Side-chain choices in a minibinder for ARL5A

The starting design is a helical minibinder of 73 residues that lies across a largely hydrophobic surface of its target, ADP ribosylation factor like GTPase 5A (ARL5A).

Target sequence: MGILFTRVWRLFNNQEHKVIIVGLDNAGKTTILYQFSMNEVVHTSPTIGSNVEEIVINNTRFLMWDIGGQESLCSSWNTYYTNTEFVIVVVDSTDRERIYVTREELYKMLAHEDLRKAGLLIFANKQDVKECMTVAEISQFLKLTSIKDHQWHIQACCALTGEGLCQGLEWMMSRLKIR

Starting binder sequence: SEAEEEARLLDYVEDQLRRYPGALLVLRAGREIAEHYSPRSKRRAKAFFKERADRNPFARYAAETYFPGVPDQ

Predicted complex (target, then binder):
């Protein structure tokens, strides 16, 4: 009985978890986050710069920005990366032309010491679209199998319908530390 | 009794999920009940998630995935 009470208490009274969510414009980052909150996103004012949004859902703080905005964050990277447990990267599976940008920025982020222990969740979004890149193609292009120092998972999804989001979240949540 | 204490804990969990039905809390609570609660509480929780499945895809996922072999209430 004490173990069950302790576990229930931790569900509702744990310290906040910190997650970064990034992707190119129109990749579906905001739509995914709205699905996580059941379309009741609670926004706070931007903490630093106008291109970073902080959203708190339950005990998880999400910091969200467009890939390529890191230069405006250079003096503030410590604030955003410190104690981050996961990085979520949202890829538009139809955007073959810009996936190289995502690859370059992903590896710049993973090189930061503050993200050394962070897990990596890739949402391959818009998989409902015919002729999109497959999960295998995206994984190959991003060279995910070469990443040995981070736990990672790639998940096919459709943010508009919610398909695939539970599976990706479950992978991430089973690896969030309860403190 | 131990059963009454578990029922009160479940009352609290369900109340919190009614207030905060977001993905993370729904999935974490569902997994906790499925892994650690009595068969009676698992049946109750399955019913709770099924009642919300039409409006909440995370509740649908929990109902369909976390309670295999648990009969409907």
């Amino acid at each position: 009985m004490g173990i069950l009470f302790t576990r229930v208490w931790r569900l509702f009274n744990n310290q906040e978890h910190k997650v970064i969510i990034v992707g190119l414009d129109n990749a579906g980052k905001t739509t995914i986050l709205y699905q996580f909150s059941m379309n009741e996103v609670v926004h706070t004012s931007p903490t630093i710069g106008s291109n970073v949004e902080e959203i708190v859902i339950n005990n998880t703080r999400f910091l969200m920005w467009d890939i390529g905005g890191q230069e405006s964050l250079c003096s503030s990277w410590n604030t955003y990366y410190t104690n981050t447990e996961f990085v979520i990267v949202v890829v538009d599976s139809t955007d073959r032309e810009r996936i190289y940008v995502t690859r370059e920025e992903l590896y710049k982020m993973l090189a930061h010491e503050d993200l050394r222990k962070a897990g990596l969740l890739i949402f391959a979004n818009k998989q409902d679209v015919k002729e999109c890149m497959t999960v295998a193609e995206i994984s190959q292009f991003l060279k995910l199998t070469s990443i040995k120092d981070h736990q990672w998972h790639i998940q096919a999804c459709c943010a508009l319908t919610g398909e695939g989001l539970c599976q990706g979240l479950e992978w991430m949540m089973s690896r969030l530390k309860i403190r | 009794s131990e059963a009454e204490e578990e029922a009160r804990l479940l009352d609290y969990v369900e109340d919190q999920l009614r207030r905060y039905p977001g993905a993370l809390l729904v999935l974490r609570a569902g997994r906790e009940i499925a892994e650690h609660y009595s068969p009676r509480s698992k049946r109750r929780a399955k019913a709770f998630f099924k009642e919300r499945a039409d409006r909440n895809p995370f509740a649908r996922y929990a109902a369909e995935t976390y309670f295999p072999g648990v009969p409907d209430q």

Every structure and binding outcome here is a computed prediction, with no measurement behind it.

The binder's first helix lays Leu9, Tyr12 and Val13 along the target's N-terminal helix. Its second helix starts with a backbone hydrogen bond from Ala23 to target Phe36, then brings Leu24 and Leu27 against target Leu169 and Met173. From its fourth helix, Phe58 and Tyr61 meet the surface around target Cys166. Each variant is made from, and compared with, the best design so far, called the incumbent.

What happens with asparagine in place of Arg31, in the binder's second helix?

Prediction: The modelled interface deteriorates, and Arg31 stays. Arginine only grazes target Glu170 and Ser174, and the asparagine cannot be placed reliably, so the contacts leave the loss unexplained.

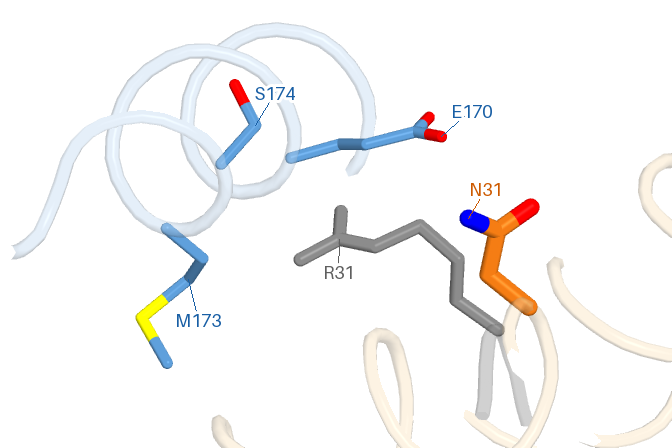
Asparagine (orange) in place of Arg31 (gray), with target Glu170, Met173 and Ser174 (blue). Each close-up shows one of several predicted models, with close polar atoms joined by dashes; a bond that most other predictions lack is treated as absent in the text.

How does leucine in place of Arg28, a turn earlier, fare?

Prediction: Expected affinity is about the same, so the incumbent stands. Both side chains rest against target Leu11 and Met173, suggesting that arginine serves here through its hydrocarbon stem. Binder Leu24 meanwhile loses contact with target Phe62 and Leu169.

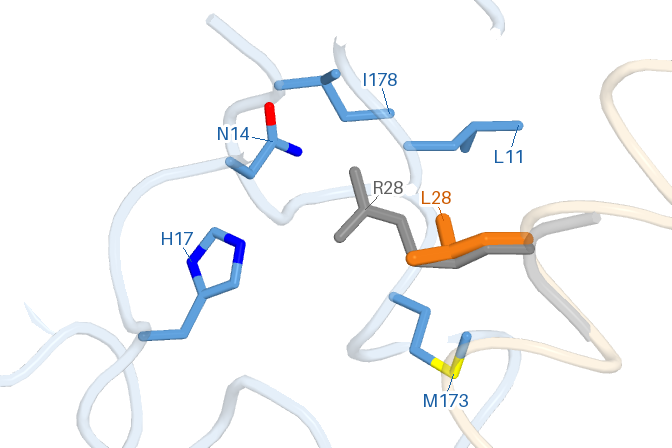
Leucine in place of Arg28, with target Leu11, Asn14, His17, Met173 and Ile178.

What about tryptophan in place of Tyr20, in the loop after the binder's first helix?

Prediction: The modelled interface is essentially unchanged, and Tyr20 remains. Either ring merely brushes target Asn58, so the larger one seems to find nothing more to cover.

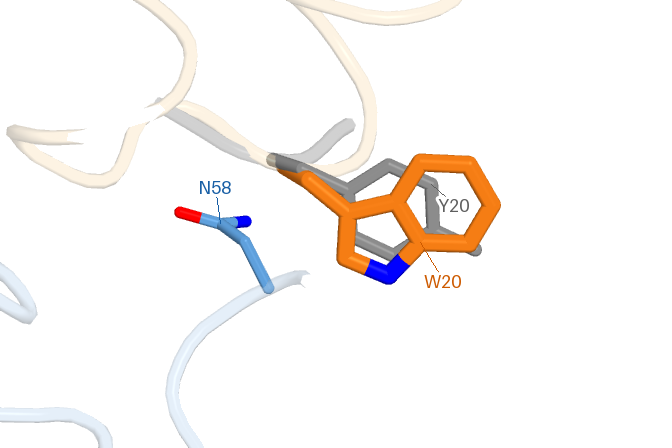
Tryptophan in place of Tyr20, with target Asn58.

What follows from phenylalanine in place of Tyr37, in the loop after the binder's second helix?

Prediction: The modelled interface improves, and this variant becomes the incumbent. Tyrosine contacts target Leu4, while phenylalanine reaches target Val8 as well. Without the hydroxyl, the ring probably settles more easily against these nonpolar side chains.

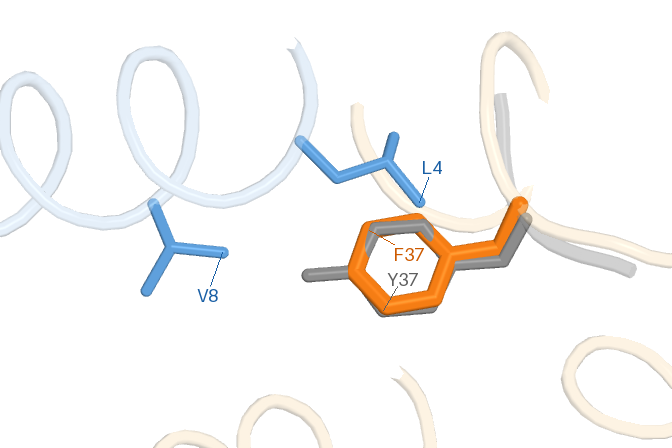
Phenylalanine in place of Tyr37, with target Leu4 and Val8.

What if the binder takes glutamine in place of Arg31 together with tryptophan in place of Tyr61?

Prediction: The pair is expected to enhance affinity, and both mutations are carried forward. In the incumbent, Arg31 forms a salt bridge with target Glu170, which glutamine only skims. Tryptophan keeps tyrosine's contacts with target Cys166, Gln167 and Glu170 and adds a hydrogen bond to Glu170. The backbone of binder Leu25 also gains a hydrogen bond to target Asn58. An indole plausibly suits this site by offering both a broad face and a donor, but neither mutation can be credited alone.

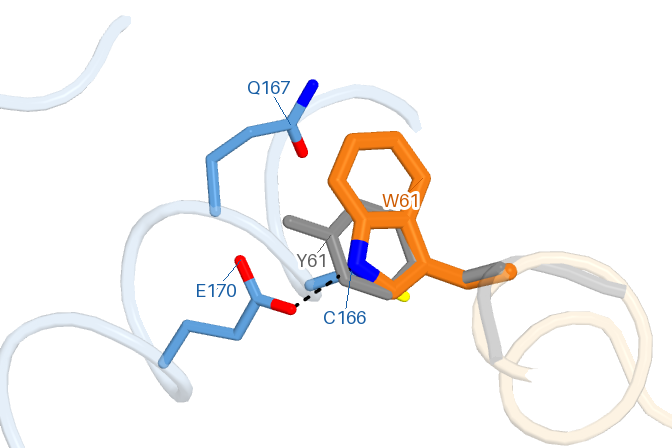
Tryptophan in place of Tyr61, with target Cys166, Gln167 and Glu170.

What does isoleucine in place of Val13 do in the binder's first helix?

Prediction: The modelled interface holds steady, and valine is retained. Both branched side chains lie against target Val8 and Phe12, so the added carbon apparently contributes little.

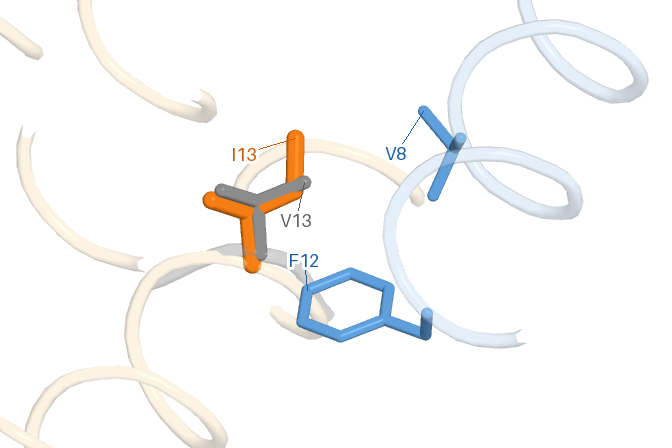
Isoleucine in place of Val13, with target Val8 and Phe12.

And phenylalanine in place of Leu25, in the binder's second helix?

Prediction: This mutation is expected to reduce affinity sharply and is dropped. Leucine nestles against target Phe12 and Asn58, with its backbone hydrogen-bonded to the latter. The ring has no dependable modelled position, so crowding is only a possible explanation.

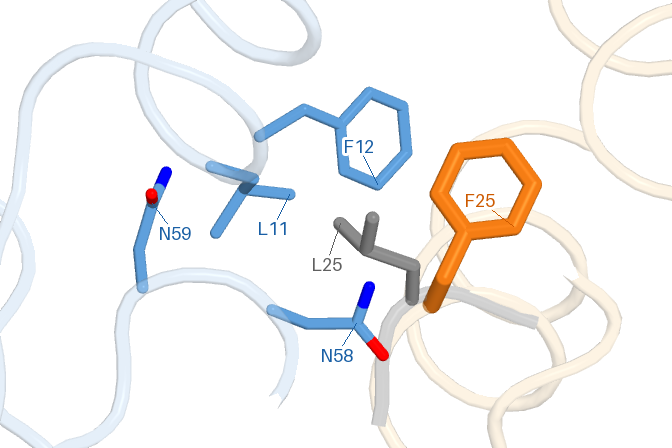
Phenylalanine in place of Leu25, with target Leu11, Phe12, Asn58 and Asn59.

How does the binder respond to valine in place of both Ala23 and Phe37?

Prediction: The modelled interface deteriorates greatly, and the incumbent stays. Ala23 sits against target Phe36, backbone bonded to backbone, while Phe37 covers target Leu4 and Val8. Neither valine can be located with confidence. Branching might crowd the first site and a shorter side chain might underfill the second, but the effects cannot be separated.

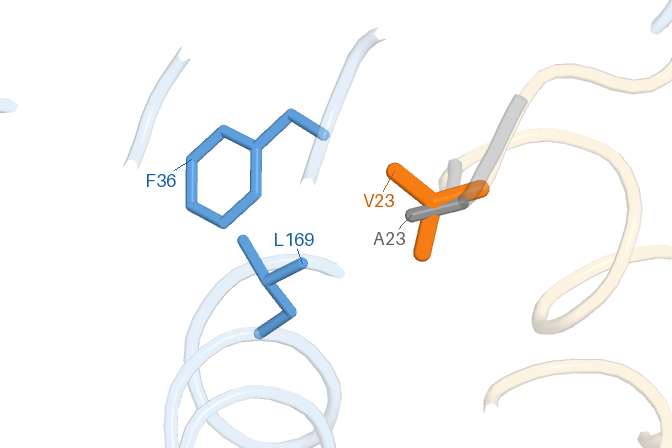
Valine in place of Ala23, with target Phe36 and Leu169.

What comes of phenylalanine in place of Ala29, midway along the binder's second helix?

Prediction: It is expected to reduce affinity, so alanine is kept. Alanine scarcely reaches target Leu11, whereas the ring meets target Val8, Leu11 and Phe12. These contacts do not explain the decline, and they show that touching more hydrophobic surface is no guarantee of a gain.

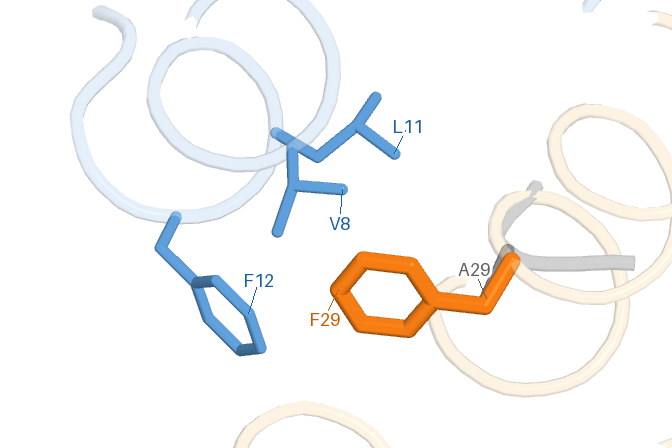
Phenylalanine in place of Ala29, with target Val8, Leu11 and Phe12.

What if that same helix carries glycine in place of Ala23 and glutamate in place of Arg28?

Prediction: The modelled interface deteriorates markedly, and neither mutation is adopted. Glycine preserves the backbone hydrogen bond with target Phe36 but loses alanine's packing there. Glutamate keeps arginine's contact with target Leu11 and adds target Met173 and Ile178, while binder Leu25 loses its hydrogen bond to target Asn58. The missing methyl, a more flexible helix or a carboxylate among nonpolar groups could each contribute.

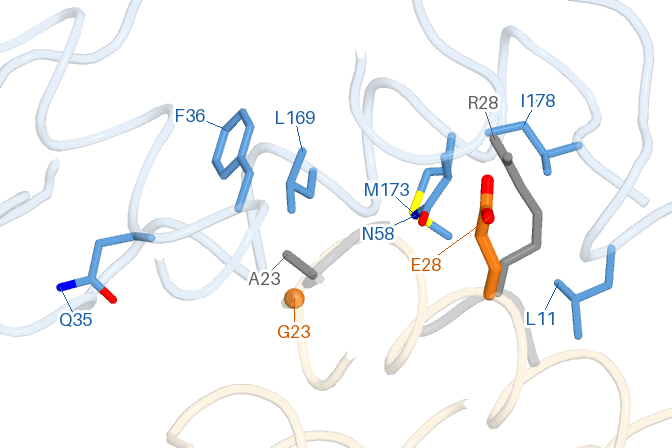
Glutamate in place of Arg28 and glycine in place of Ala23, with target residues including Leu11, Phe36, Met173 and Ile178.

Where do tyrosine in place of Gln16 and isoleucine in place of Glu32 leave the binder?

Prediction: Together they are expected to reduce affinity substantially, and the incumbent remains. Gln16, in the first helix, leans on target Phe12. Glu32, in the second, touches target Leu11 and forms a salt bridge with target Arg7. Isoleucine cannot make that charge pair, which may matter, but both new side chains are uncertainly placed and neither is tested alone.

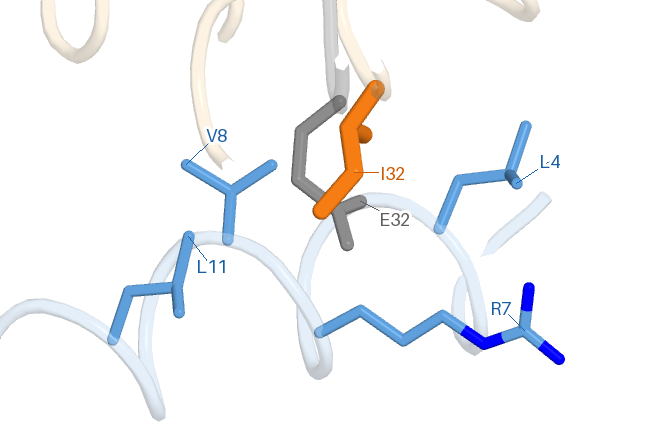
Isoleucine in place of Glu32, with target Leu4, Arg7, Val8 and Leu11.

What is the effect of leucine in place of Pro57, at the start of the binder's fourth helix?

Prediction: The modelled interface improves, making this the new incumbent. Proline rests on target Met38, while leucine makes only glancing contact with target Gln35, Met38, Thr161, Gly162 and Cys166. The contacts offer no clear reason, though releasing proline's backbone constraint might help.

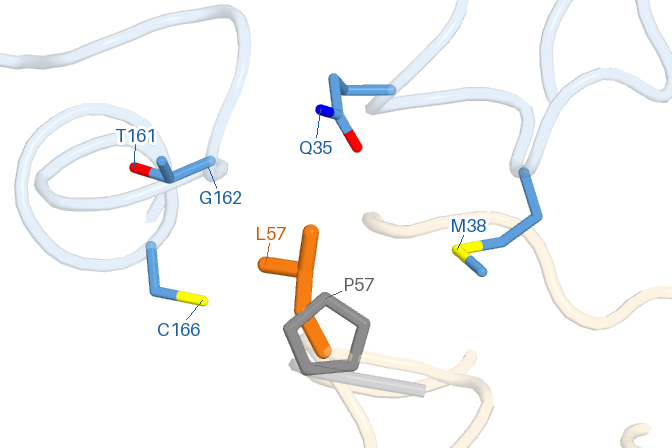
Leucine in place of Pro57, with target Gln35, Met38, Thr161, Gly162 and Cys166.

How about a binder with arginine in place of Leu25 and phenylalanine in place of Leu57?

Prediction: A large deterioration of the modelled interface follows, so both leucines stay. Phenylalanine settles against target Gln35, Gly162, Leu165 and Cys166. Arginine still contacts target Phe12 and hydrogen-bonds to target Asn58, but loses the backbone bond to that residue and the contact Leu25 now makes with target Leu11. A charge beside this nonpolar patch may be costly, although the ring could also be responsible.

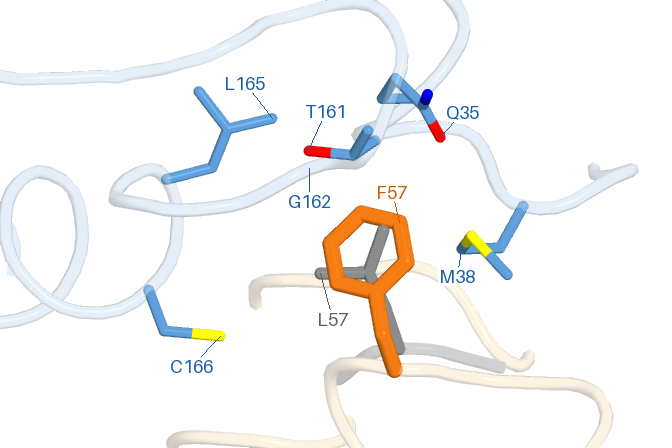
Phenylalanine in place of Leu57, with target Gln35, Met38, Thr161, Gly162, Leu165 and Cys166.

What does glutamine in place of Phe37 do to the binder?

Prediction: It is expected to reduce affinity greatly and is set aside. Glutamine keeps contact with target Leu4 but gives up target Val8. Binder Tyr12 also shifts from target Val8 and Phe12 to target Phe5, Trp9 and Asn13. A nonpolar ring at position 37 thus appears to help seat the target's N-terminal helix.

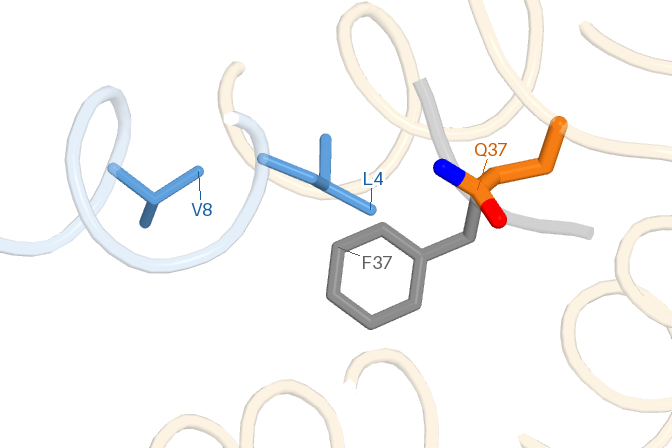
Glutamine in place of Phe37, with target Leu4 and Val8.

What happens with lysine in place of Asn56, in the loop before the binder's fourth helix?

Prediction: The modelled interface deteriorates severely, and asparagine stays. Both residues touch target Met38, and lysine adds a salt bridge with target Glu40. However, binder Phe58 loses target Met38, and binder Leu25 loses its backbone hydrogen bond to target Asn58. Those losses may outweigh the new charge pair.

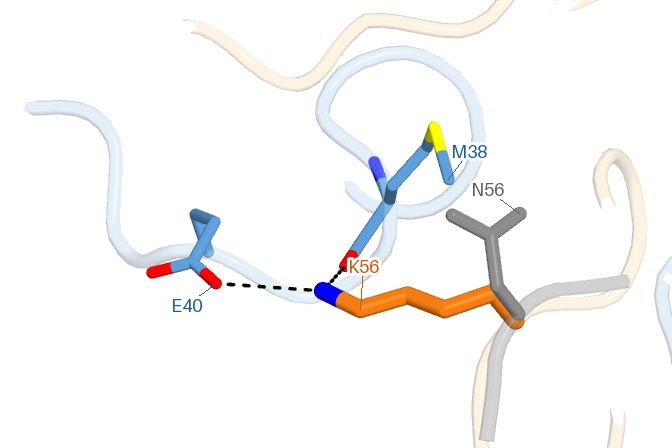
Lysine in place of Asn56, with target Met38 and Glu40.

How does valine in place of Leu27 fare in the binder's second helix?

Prediction: Expected affinity falls steeply, and leucine is retained. Leucine presses against target Leu169 and Met173, whereas valine hardly reaches the former and misses the latter. Binder Phe58 picks up contact with target Leu169, but this apparently does not make up for the shorter side chain.

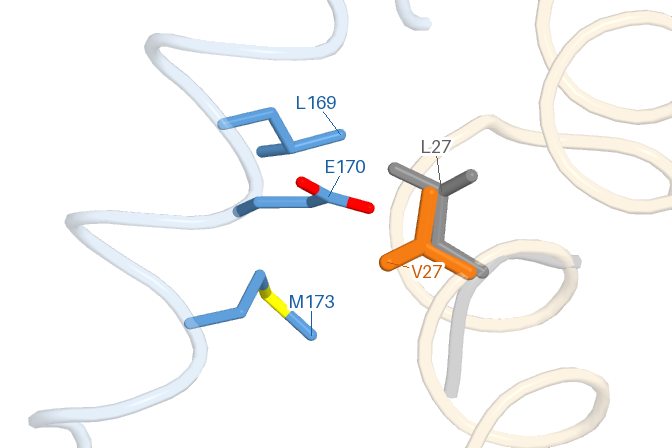
Valine in place of Leu27, with target Leu169, Glu170 and Met173.

The best design overall carries glutamine in place of Arg31, phenylalanine in place of Tyr37, leucine in place of Pro57 and tryptophan in place of Tyr61. Its interface is modelled with confidence and is predicted to be far better than that of the starting design.

Final binder sequence: SEAEEEARLLDYVEDQLRRYPGALLVLRAGQEIAEHFSPRSKRRAKAFFKERADRNLFARWAAETYFPGVPDQ

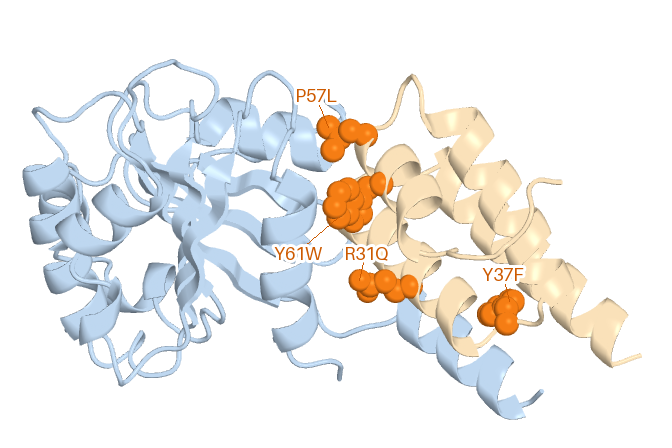
The final complex, with the target pale blue, the binder pale orange and the side chains that differ from the start as orange spheres.

What, then, does this target want from a binder? Along the target's N-terminal helix, the predictions favor nonpolar side chains of fitting size. Binder Leu9, Tyr12 and Val13 line this surface, with isoleucine doing about as well at position 13. Phenylalanine is preferred to tyrosine or glutamine at binder position 37, yet it does worse than leucine at 25 and alanine at 29.

In the middle of the site, the predictions favor leucine over valine at binder position 27, probably for its reach to target Leu169 and Met173, while position 28 accepts arginine or leucine. Binder Leu24 also packs here but is untested. Keeping binder Ala23 against target Phe36 and binder Glu32 paired with target Arg7 looks prudent, though that evidence comes only from double mutations.

Around target Cys166 and Glu170, the favored binder keeps the aromatic Phe58 and has Leu57, with Trp61 and Gln31 supported only as a pair. Asparagine at binder position 31 and lysine at 56 are disfavored. Overall, the predictions favor preserving the hydrophobic fit and the backbone hydrogen bonds to target Phe36 and Asn58 over adding bulk or charge just to make another contact.